Mutating a minibinder against a HIT family protein

The target is a HIT family protein from Lactococcus lactis.

Target sequence: MNKYIFCQQIKSEQILSETEHFMVIFDINPVQTGHLLIVSKKHYMDIREMSDEVLFDLVKLEKNLVSKIYDIFEVDGVTIAQNNGSIMDIGTHCHVHVIPRYKNDGFWDNQKVVHHENDILKLKENLLKI

Starting binder sequence: GKLIPVNDFIKFLKKIKPKFSKEGQEMIQNYIEVLEKKAKNNPKMSLKTLLGLAYQGILAYAGRVDEKELKKFGKLSEKFLKKKAKELN

All structures and outcomes here are computed predictions that no experiment has tested.

Problem: Binder Gln56, in helix 3, rests against target Phe26 and Pro30 and hydrogen-bonds to the backbone of target Asp27, Gly34 and His35. Would Gln56 to Lys be a gain or a loss for predicted binding?

Solution: A large loss, so the starting design remains the current lead. The mutant has no reliable pose. An amide both donates and accepts hydrogen bonds, whereas lysine only donates and probably brings an unwelcome charge.

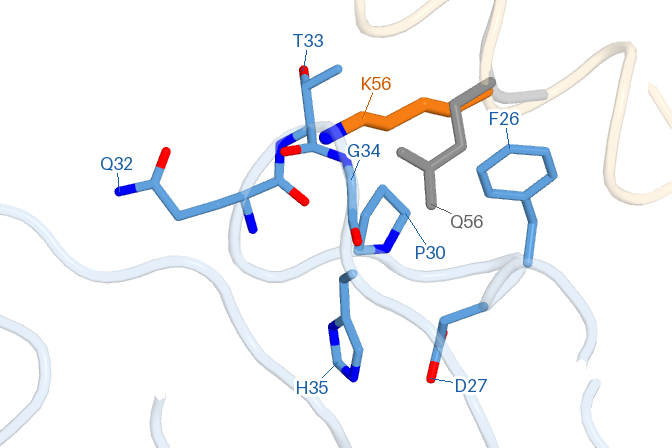
Gln56 to Lys, laid onto the starting pose near target Asp27, Gly34 and His35, with the old side chain gray, the new one orange and target residues blue. The close-ups each come from a single predicted structure, whose polar contacts are dashed; a bond that most other predictions lack is treated as absent in the text.

Problem: Binder Arg64, in a loop, hydrogen-bonds to target Gln14 and the backbone of target Gln9. What is the predicted binding consequence of Arg64 to Tyr?

Solution: None to speak of, and the lead stays. Tyrosine only grazes target Lys11, which suggests that arginine's hydrogen bonds are dispensable.

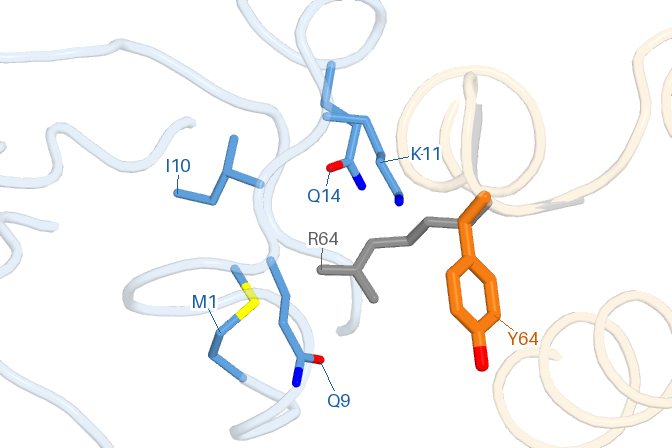
Arg64 to Tyr near target Gln9, Lys11 and Gln14.

Problem: Binder Lys38, in helix 2, hydrogen-bonds to the backbone of target Pro30 and Val31. Gln56 bonds to target backbone too, and loop residue Gly63 brushes target Lys11 and Glu13. How would Lys38 to Asn, Gln56 to Ile and Gly63 to Gln change the interaction?

Solution: They are predicted to weaken it greatly and are dropped. No dependable pose emerges. Isoleucine cannot make the amide's bonds, though any of these mutations could contribute.

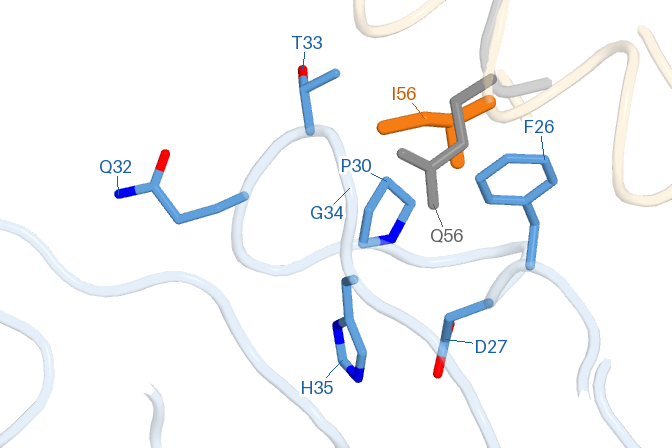
Gln56 to Ile, laid onto the lead's pose near target Phe26, Asp27 and Pro30.

Problem: Binder Lys37 has no lasting target contact, Lys38 bonds to the backbone of target Pro30 and Val31, and Arg64 reaches target Gln9 and Gln14. Are Lys37 to Gln, Lys38 to Glu and Arg64 to Gly bad news for binding?

Solution: Yes, predicted binding suffers badly, and the lead is unchanged. The pose becomes uncertain. Glutamate cannot donate to backbone carbonyls, making position 38 a suspect, but it is not tested alone.

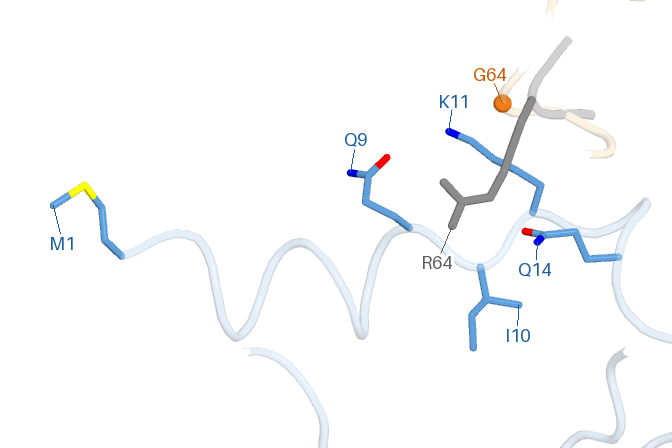
Arg64 to Gly near target Gln9 and Gln14.

Problem: Binder Gly57, in helix 3, makes no consistent contact with the target. What does Gly57 to Met do to the strength of the complex?

Solution: It is predicted to strengthen it, and this mutant becomes the current lead. Methionine only skims target Ile28, which explains little. It may steady the helix, since it favors helices much more than glycine does.

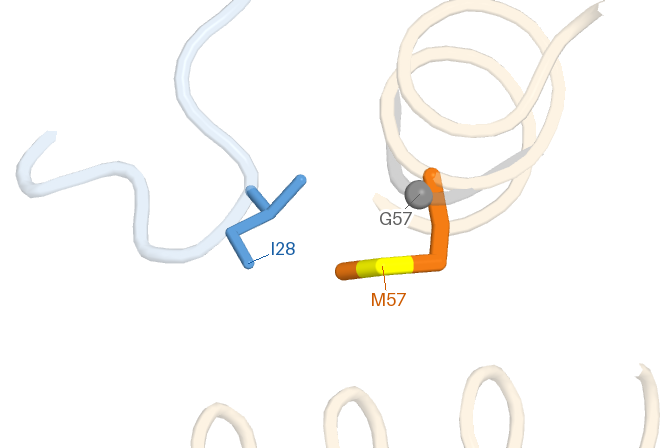
Gly57 to Met beside target Ile28.

Problem: In the current lead, binder Arg64 lies against target Ile5, Lys11 and Gln14, keeps its bonds to Gln9 and Gln14, and sits close to the like charge of Lys11. Would Arg64 to Leu be a step backward?

Solution: No, the prediction is more like standing still, so Arg64 stays. Leucine packs against target Lys11 and Gln14. Relief from charge repulsion may offset the lost hydrogen bonds.

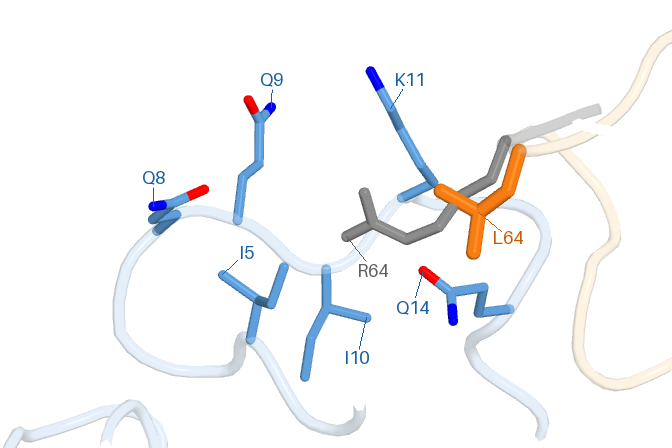
Arg64 to Leu near target Ile5, Lys11 and Gln14.

Problem: In binder helix 3, Leu53 grazes target Pro30 and Thr33, and Tyr61 leans on target Ile28. Ala60 meets target Phe26 and Ile28, and its backbone bonds to target Gln14. Would Leu53 to Ala, Ala60 to Lys and Tyr61 to Gln be a gain or a loss?

Solution: A heavy predicted loss, and none is kept. The mutant finds no convincing pose. Together the mutations probably strip away nonpolar packing and crowd a charge against a greasy patch.

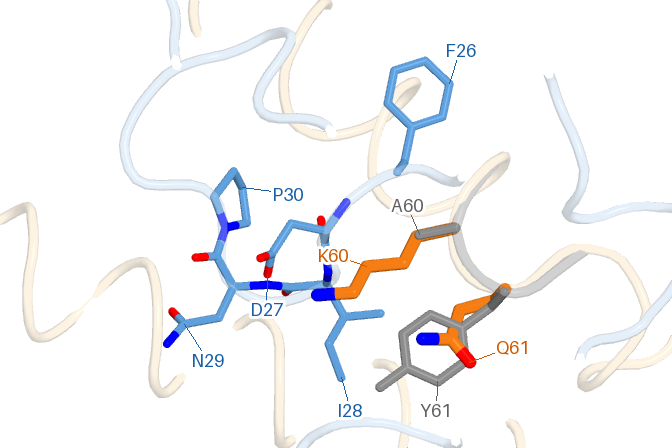
Ala60 to Lys and Tyr61 to Gln, laid onto the lead's pose near target Phe26 and Ile28.

Problem: Binder Gln56 still bonds to the backbone of target Asp27, Gly34 and His35. What verdict describes the binding consequence of Gln56 to Leu?

Solution: Decline. The predicted drop is steep, so Gln56 stays. No trustworthy pose remains. Leucine is similar in size but nonpolar, so the amide's chemistry appears to matter more than its bulk.

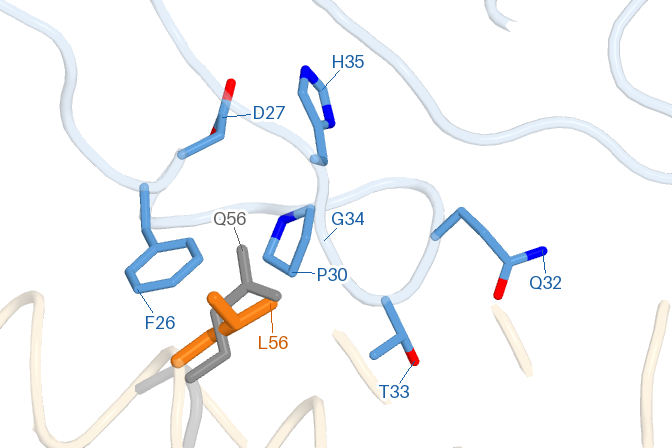
Gln56 to Leu near target Asp27, Gly34 and His35.

Problem: Binder Asn30, in helix 2, bonds to the backbone of target Ile28, while Gly63 and Arg64 lie by target Lys11. How would Asn30 to Tyr, Gly63 to Asp and Arg64 to Ser change the interaction?

Solution: They are predicted to weaken it sharply, and the lead holds. The pose is unreliable. Position 64 has tolerated change, so suspicion falls on the bulky tyrosine or the lost glycine.

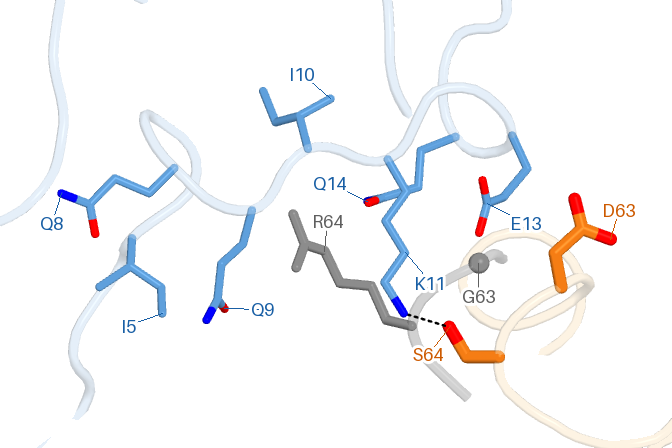
Arg64 to Ser and Gly63 to Asp near target Lys11, Glu13 and Gln14.

Problem: Binder Gln56 reaches past target Phe26 and Pro30 to bond with the target's backbone. Is Gln56 to Ser bad news for binding?

Solution: Yes, predicted binding falls a long way, and the mutant is set aside. Serine just brushes target Thr33. Binder Lys38, Ala60 and Arg64 also lose contacts with target Pro30, Phe26 and Gln9, respectively. Serine is polar but seems too short to anchor the helix.

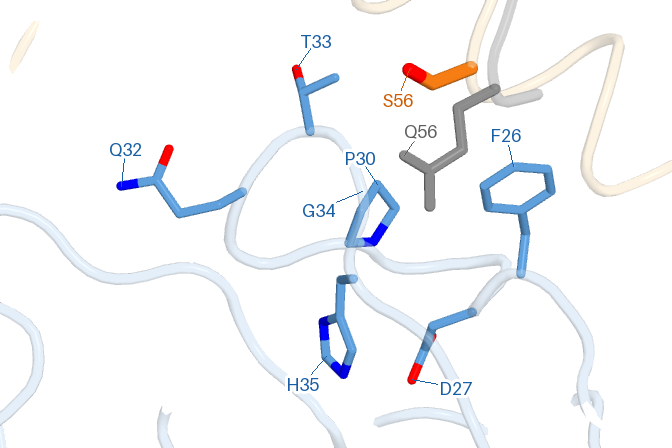
Gln56 to Ser near target Pro30 and Thr33.

Problem: Binder Gln56 bonds to target backbone, Met57 skims target Ile28, and Leu59 rests on target Phe26. What do Gln56 to Leu, Met57 to Arg and Leu59 to Val do to the strength of the complex?

Solution: They weaken it severely in the prediction and are discarded. There is no credible pose. Leu56 does this by itself, so little can be learned about the other mutations.

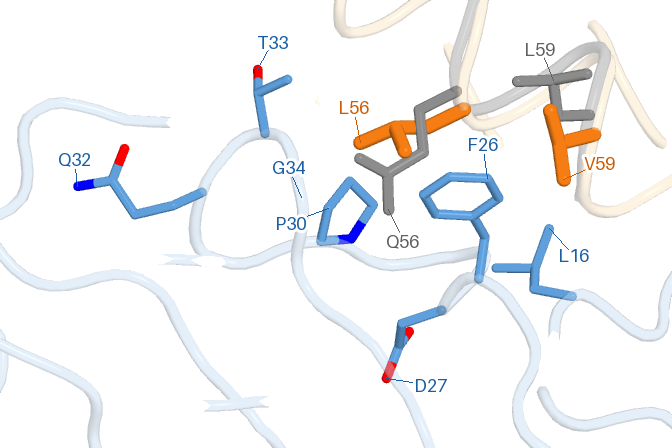
Gln56 to Leu and Leu59 to Val, laid onto the lead's pose near target Phe26 and Pro30.

Problem: Binder Lys38 bonds to the backbone of target Pro30 and Val31, Leu59 meets target Phe26, and Arg64 spans target Ile5, Gln9, Lys11 and Gln14. Would Lys38 to Gln, Leu59 to Trp and Arg64 to Lys be a step backward?

Solution: Yes, predicted binding worsens, and the lead stays. Gln38 holds only the Pro30 bond, Trp59 still meets Phe26, and Lys64 merely lies against Gln14. Lost hydrogen bonds or tryptophan's bulk could be responsible.

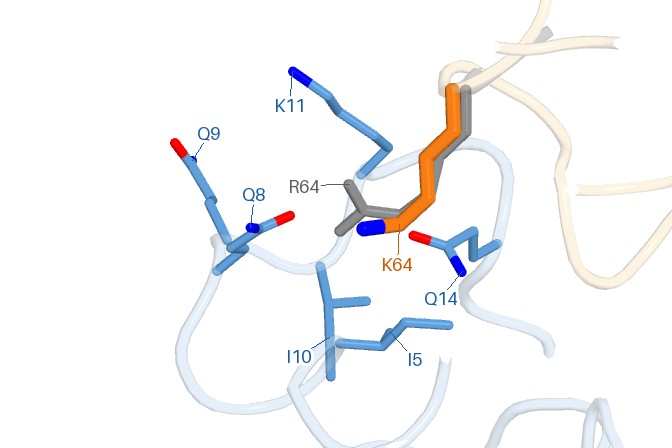
Arg64 to Lys near target Gln9, Lys11 and Gln14.

Problem: Binder Leu53 lightly touches target Pro30 and Thr33, and Gly63 and Arg64 sit by target Lys11. Would Leu53 to Asn, Gly63 to Arg and Arg64 to Leu be a gain or a loss?

Solution: A large predicted loss, so none carries forward. The pose is in doubt. Leu64 alone is about neutral, which points to the polar residue at 53 or the long, charged one at 63.

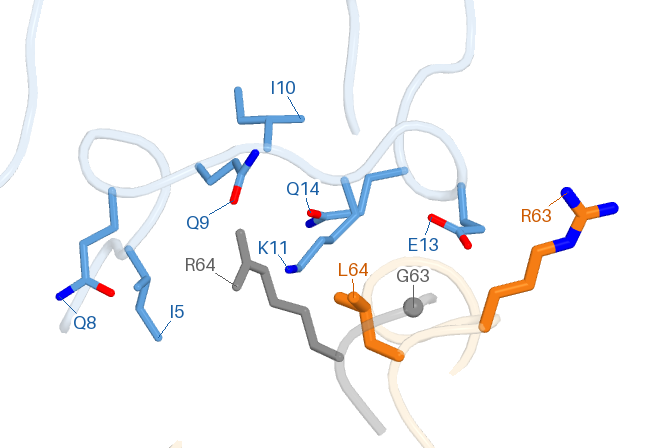
Arg64 to Leu and Gly63 to Arg near target Lys11, Glu13 and Gln14.

Problem: Binder Gly63, in the loop after helix 3, makes glancing contact with target Lys11 and Glu13. What follows for binding from Gly63 to Pro?

Solution: Decline, and a large one in the prediction, so Gly63 stays. The mutant lacks a reliable pose. The loop may need glycine's small size or backbone freedom, which would also fit the mutants carrying Gln, Asp or Arg here.

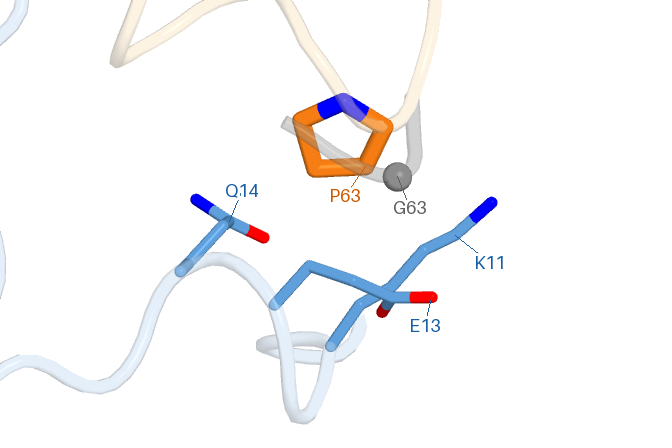
Gly63 to Pro near target Lys11 and Glu13.

Problem: Binder Asn30 hydrogen-bonds to the backbone of target Ile28. How would Asn30 to His change the interaction?

Solution: It is predicted to weaken it, and the lead is unchanged. Histidine keeps that bond, packs against Ile28 and adds a bond to target Asn29. However, binder Val34 loses target Pro30, and binder Ala60 loses target Phe26 and Ile28. The ring may nudge neighboring residues away from the target.

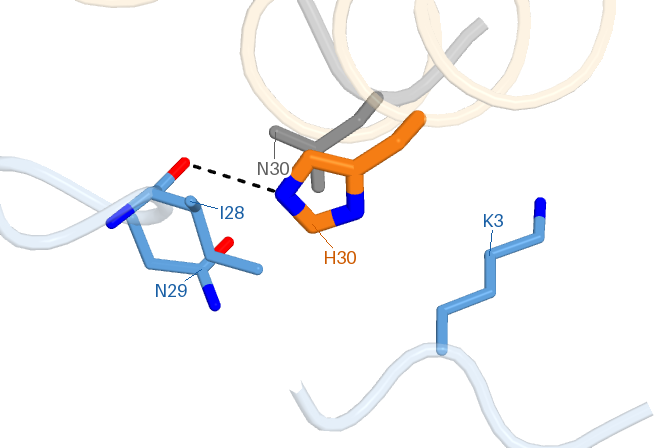
Asn30 to His near target Ile28 and Asn29.

Problem: Binder Asn30 bonds to target Ile28, Leu53 grazes target Pro30 and Thr33, and Arg64 lies near target Lys11 and Gln14. Are Asn30 to His, Leu53 to Phe and Arg64 to Ser bad news for binding?

Solution: No, good news: predicted binding rises, and this mutant becomes the current lead. His30 bonds to and packs against Ile28, Phe53 covers target Pro30, Gln32 and Thr33, and Ser64 and the binder's Ala62 backbone bond to Gln14. Binder Glu33 loses a salt bridge to target Lys3, while Val34 and Ala60 again lose target Pro30 and Phe26. Since His30 alone fares worse, the broad ring of Phe53 is a plausible contributor, but no mutant isolates it.

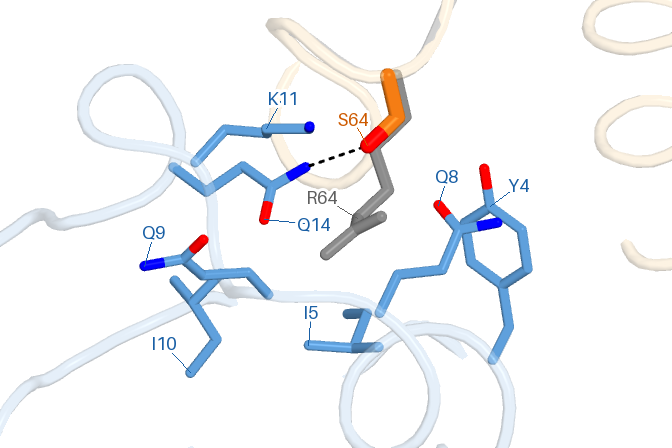
Arg64 to Ser near target Lys11 and Gln14.

Problem: Binder His30 holds target Ile28, Tyr61 lies against target Tyr4 and Ile28, and Ser64 bonds to target Gln14. What do His30 to Glu, Tyr61 to Arg and Ser64 to Glu do to the strength of the complex?

Solution: They are predicted to weaken it and are not kept. Glu30 and Arg61 both bond to Tyr4, and Arg61 still meets Ile28, as binder Ala60 now does. Glu64 keeps the Gln14 bond and touches target Lys11. Losing the Ile28 backbone bond and placing charges by a nonpolar patch may outweigh the additions.

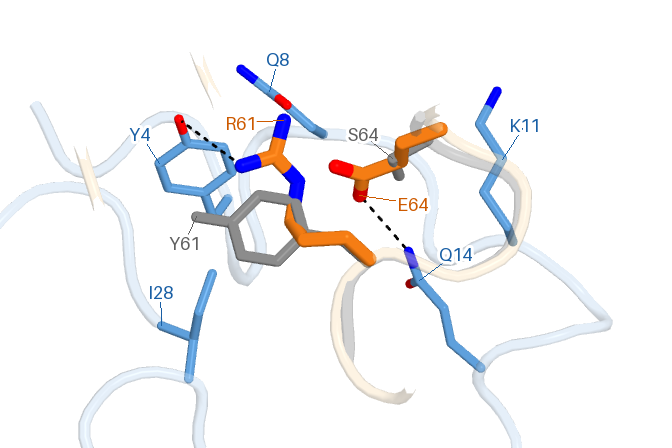
Ser64 to Glu and Tyr61 to Arg near target Tyr4, Lys11, Gln14 and Ile28.

Problem: In binder helix 3, Thr49 brushes target Thr33, Tyr55 has no lasting target contact, and Tyr61 meets target Tyr4 and Ile28. Would Thr49 to Val, Tyr55 to Glu and Tyr61 to Phe be a step backward?

Solution: No, a predicted step forward, giving a new current lead. Val49 and Glu55 make no persistent target contact, and Phe61 keeps only Ile28. The contacts do not explain the gain, and no single mutation can take the credit.

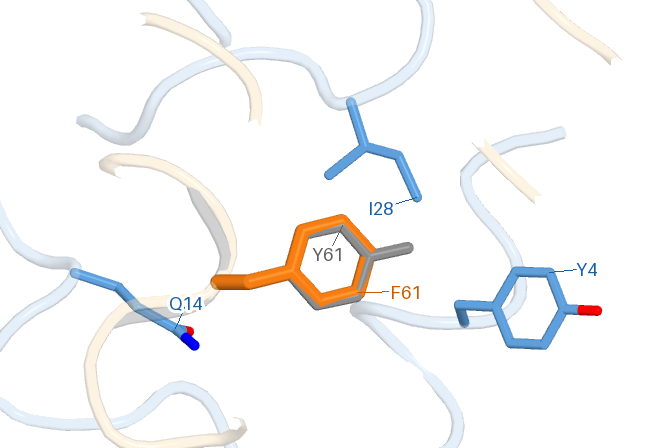
Tyr61 to Phe near target Tyr4 and Ile28.

Problem: Binder Gln56 retains its packing against target Phe26 and Pro30 and its bonds to the backbone of target Asp27, Gly34 and His35. Would Gln56 to Phe be a gain or a loss?

Solution: A large predicted loss, so the lead stands. The ring contacts target Phe26, Pro30, Thr33 and Gly34 but makes no hydrogen bonds, and binder Ala62 loses target Glu13 and Gln14. Extra packing apparently cannot replace the amide.

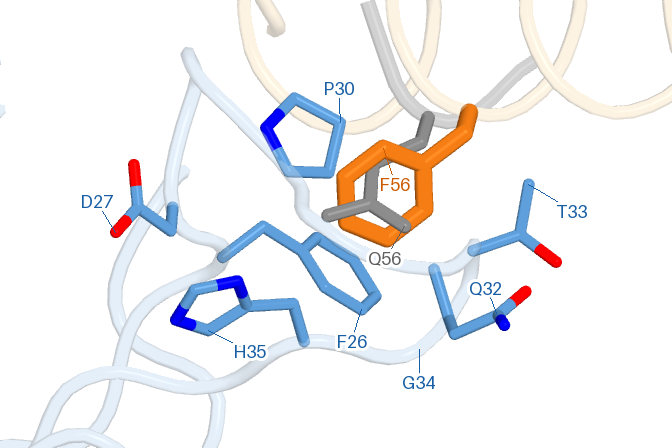
Gln56 to Phe near target Phe26, Pro30, Thr33 and Gly34.

The best design carries His30, Val49, Phe53, Glu55, Met57, Phe61 and Ser64. It has a confidently modelled interface and is predicted to bind far better than the starting design.

Final binder sequence: GKLIPVNDFIKFLKKIKPKFSKEGQEMIQHYIEVLEKKAKNNPKMSLKVLLGFAEQMILAFAGSVDEKELKKFGKLSEKFLKKKAKELN

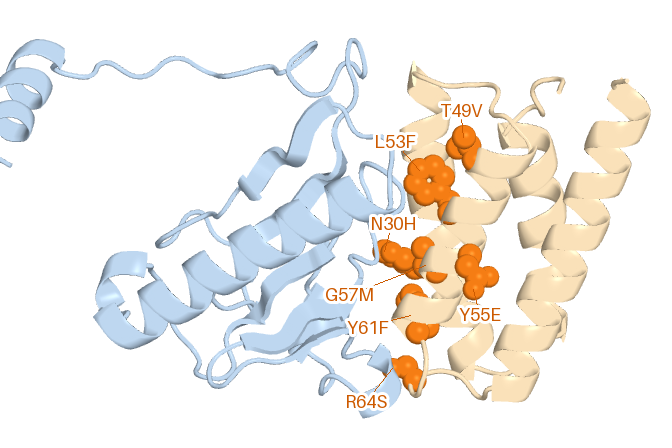
The final complex, with the target pale blue, the binder pale orange and the side chains that differ from the start shown as orange spheres.

Above all, the predictions favor glutamine at binder position 56, bonding to the backbone of target Asp27, Gly34 and His35. Around it they favor nonpolar side chains: Phe53 over target Pro30, Gln32 and Thr33, Leu59 on target Phe26, and Phe61 on target Ile28, with methionine preferred to glycine at 57. From helix 2, hydrogen-bond donors at 30 and 38 reach the backbone of target Ile28 and Pro30, though histidine at 30 is favored only alongside other mutations. The backbones of binder Ala60 and Ala62 hold target Gln14, while position 64 accepts varied side chains.

The predictions argue against replacing binder Gln56 or Gly63. Less firmly, because the evidence comes from combined mutations, they disfavor small or polar residues at 53, an acid at 38, and charges facing target Phe26 and Ile28.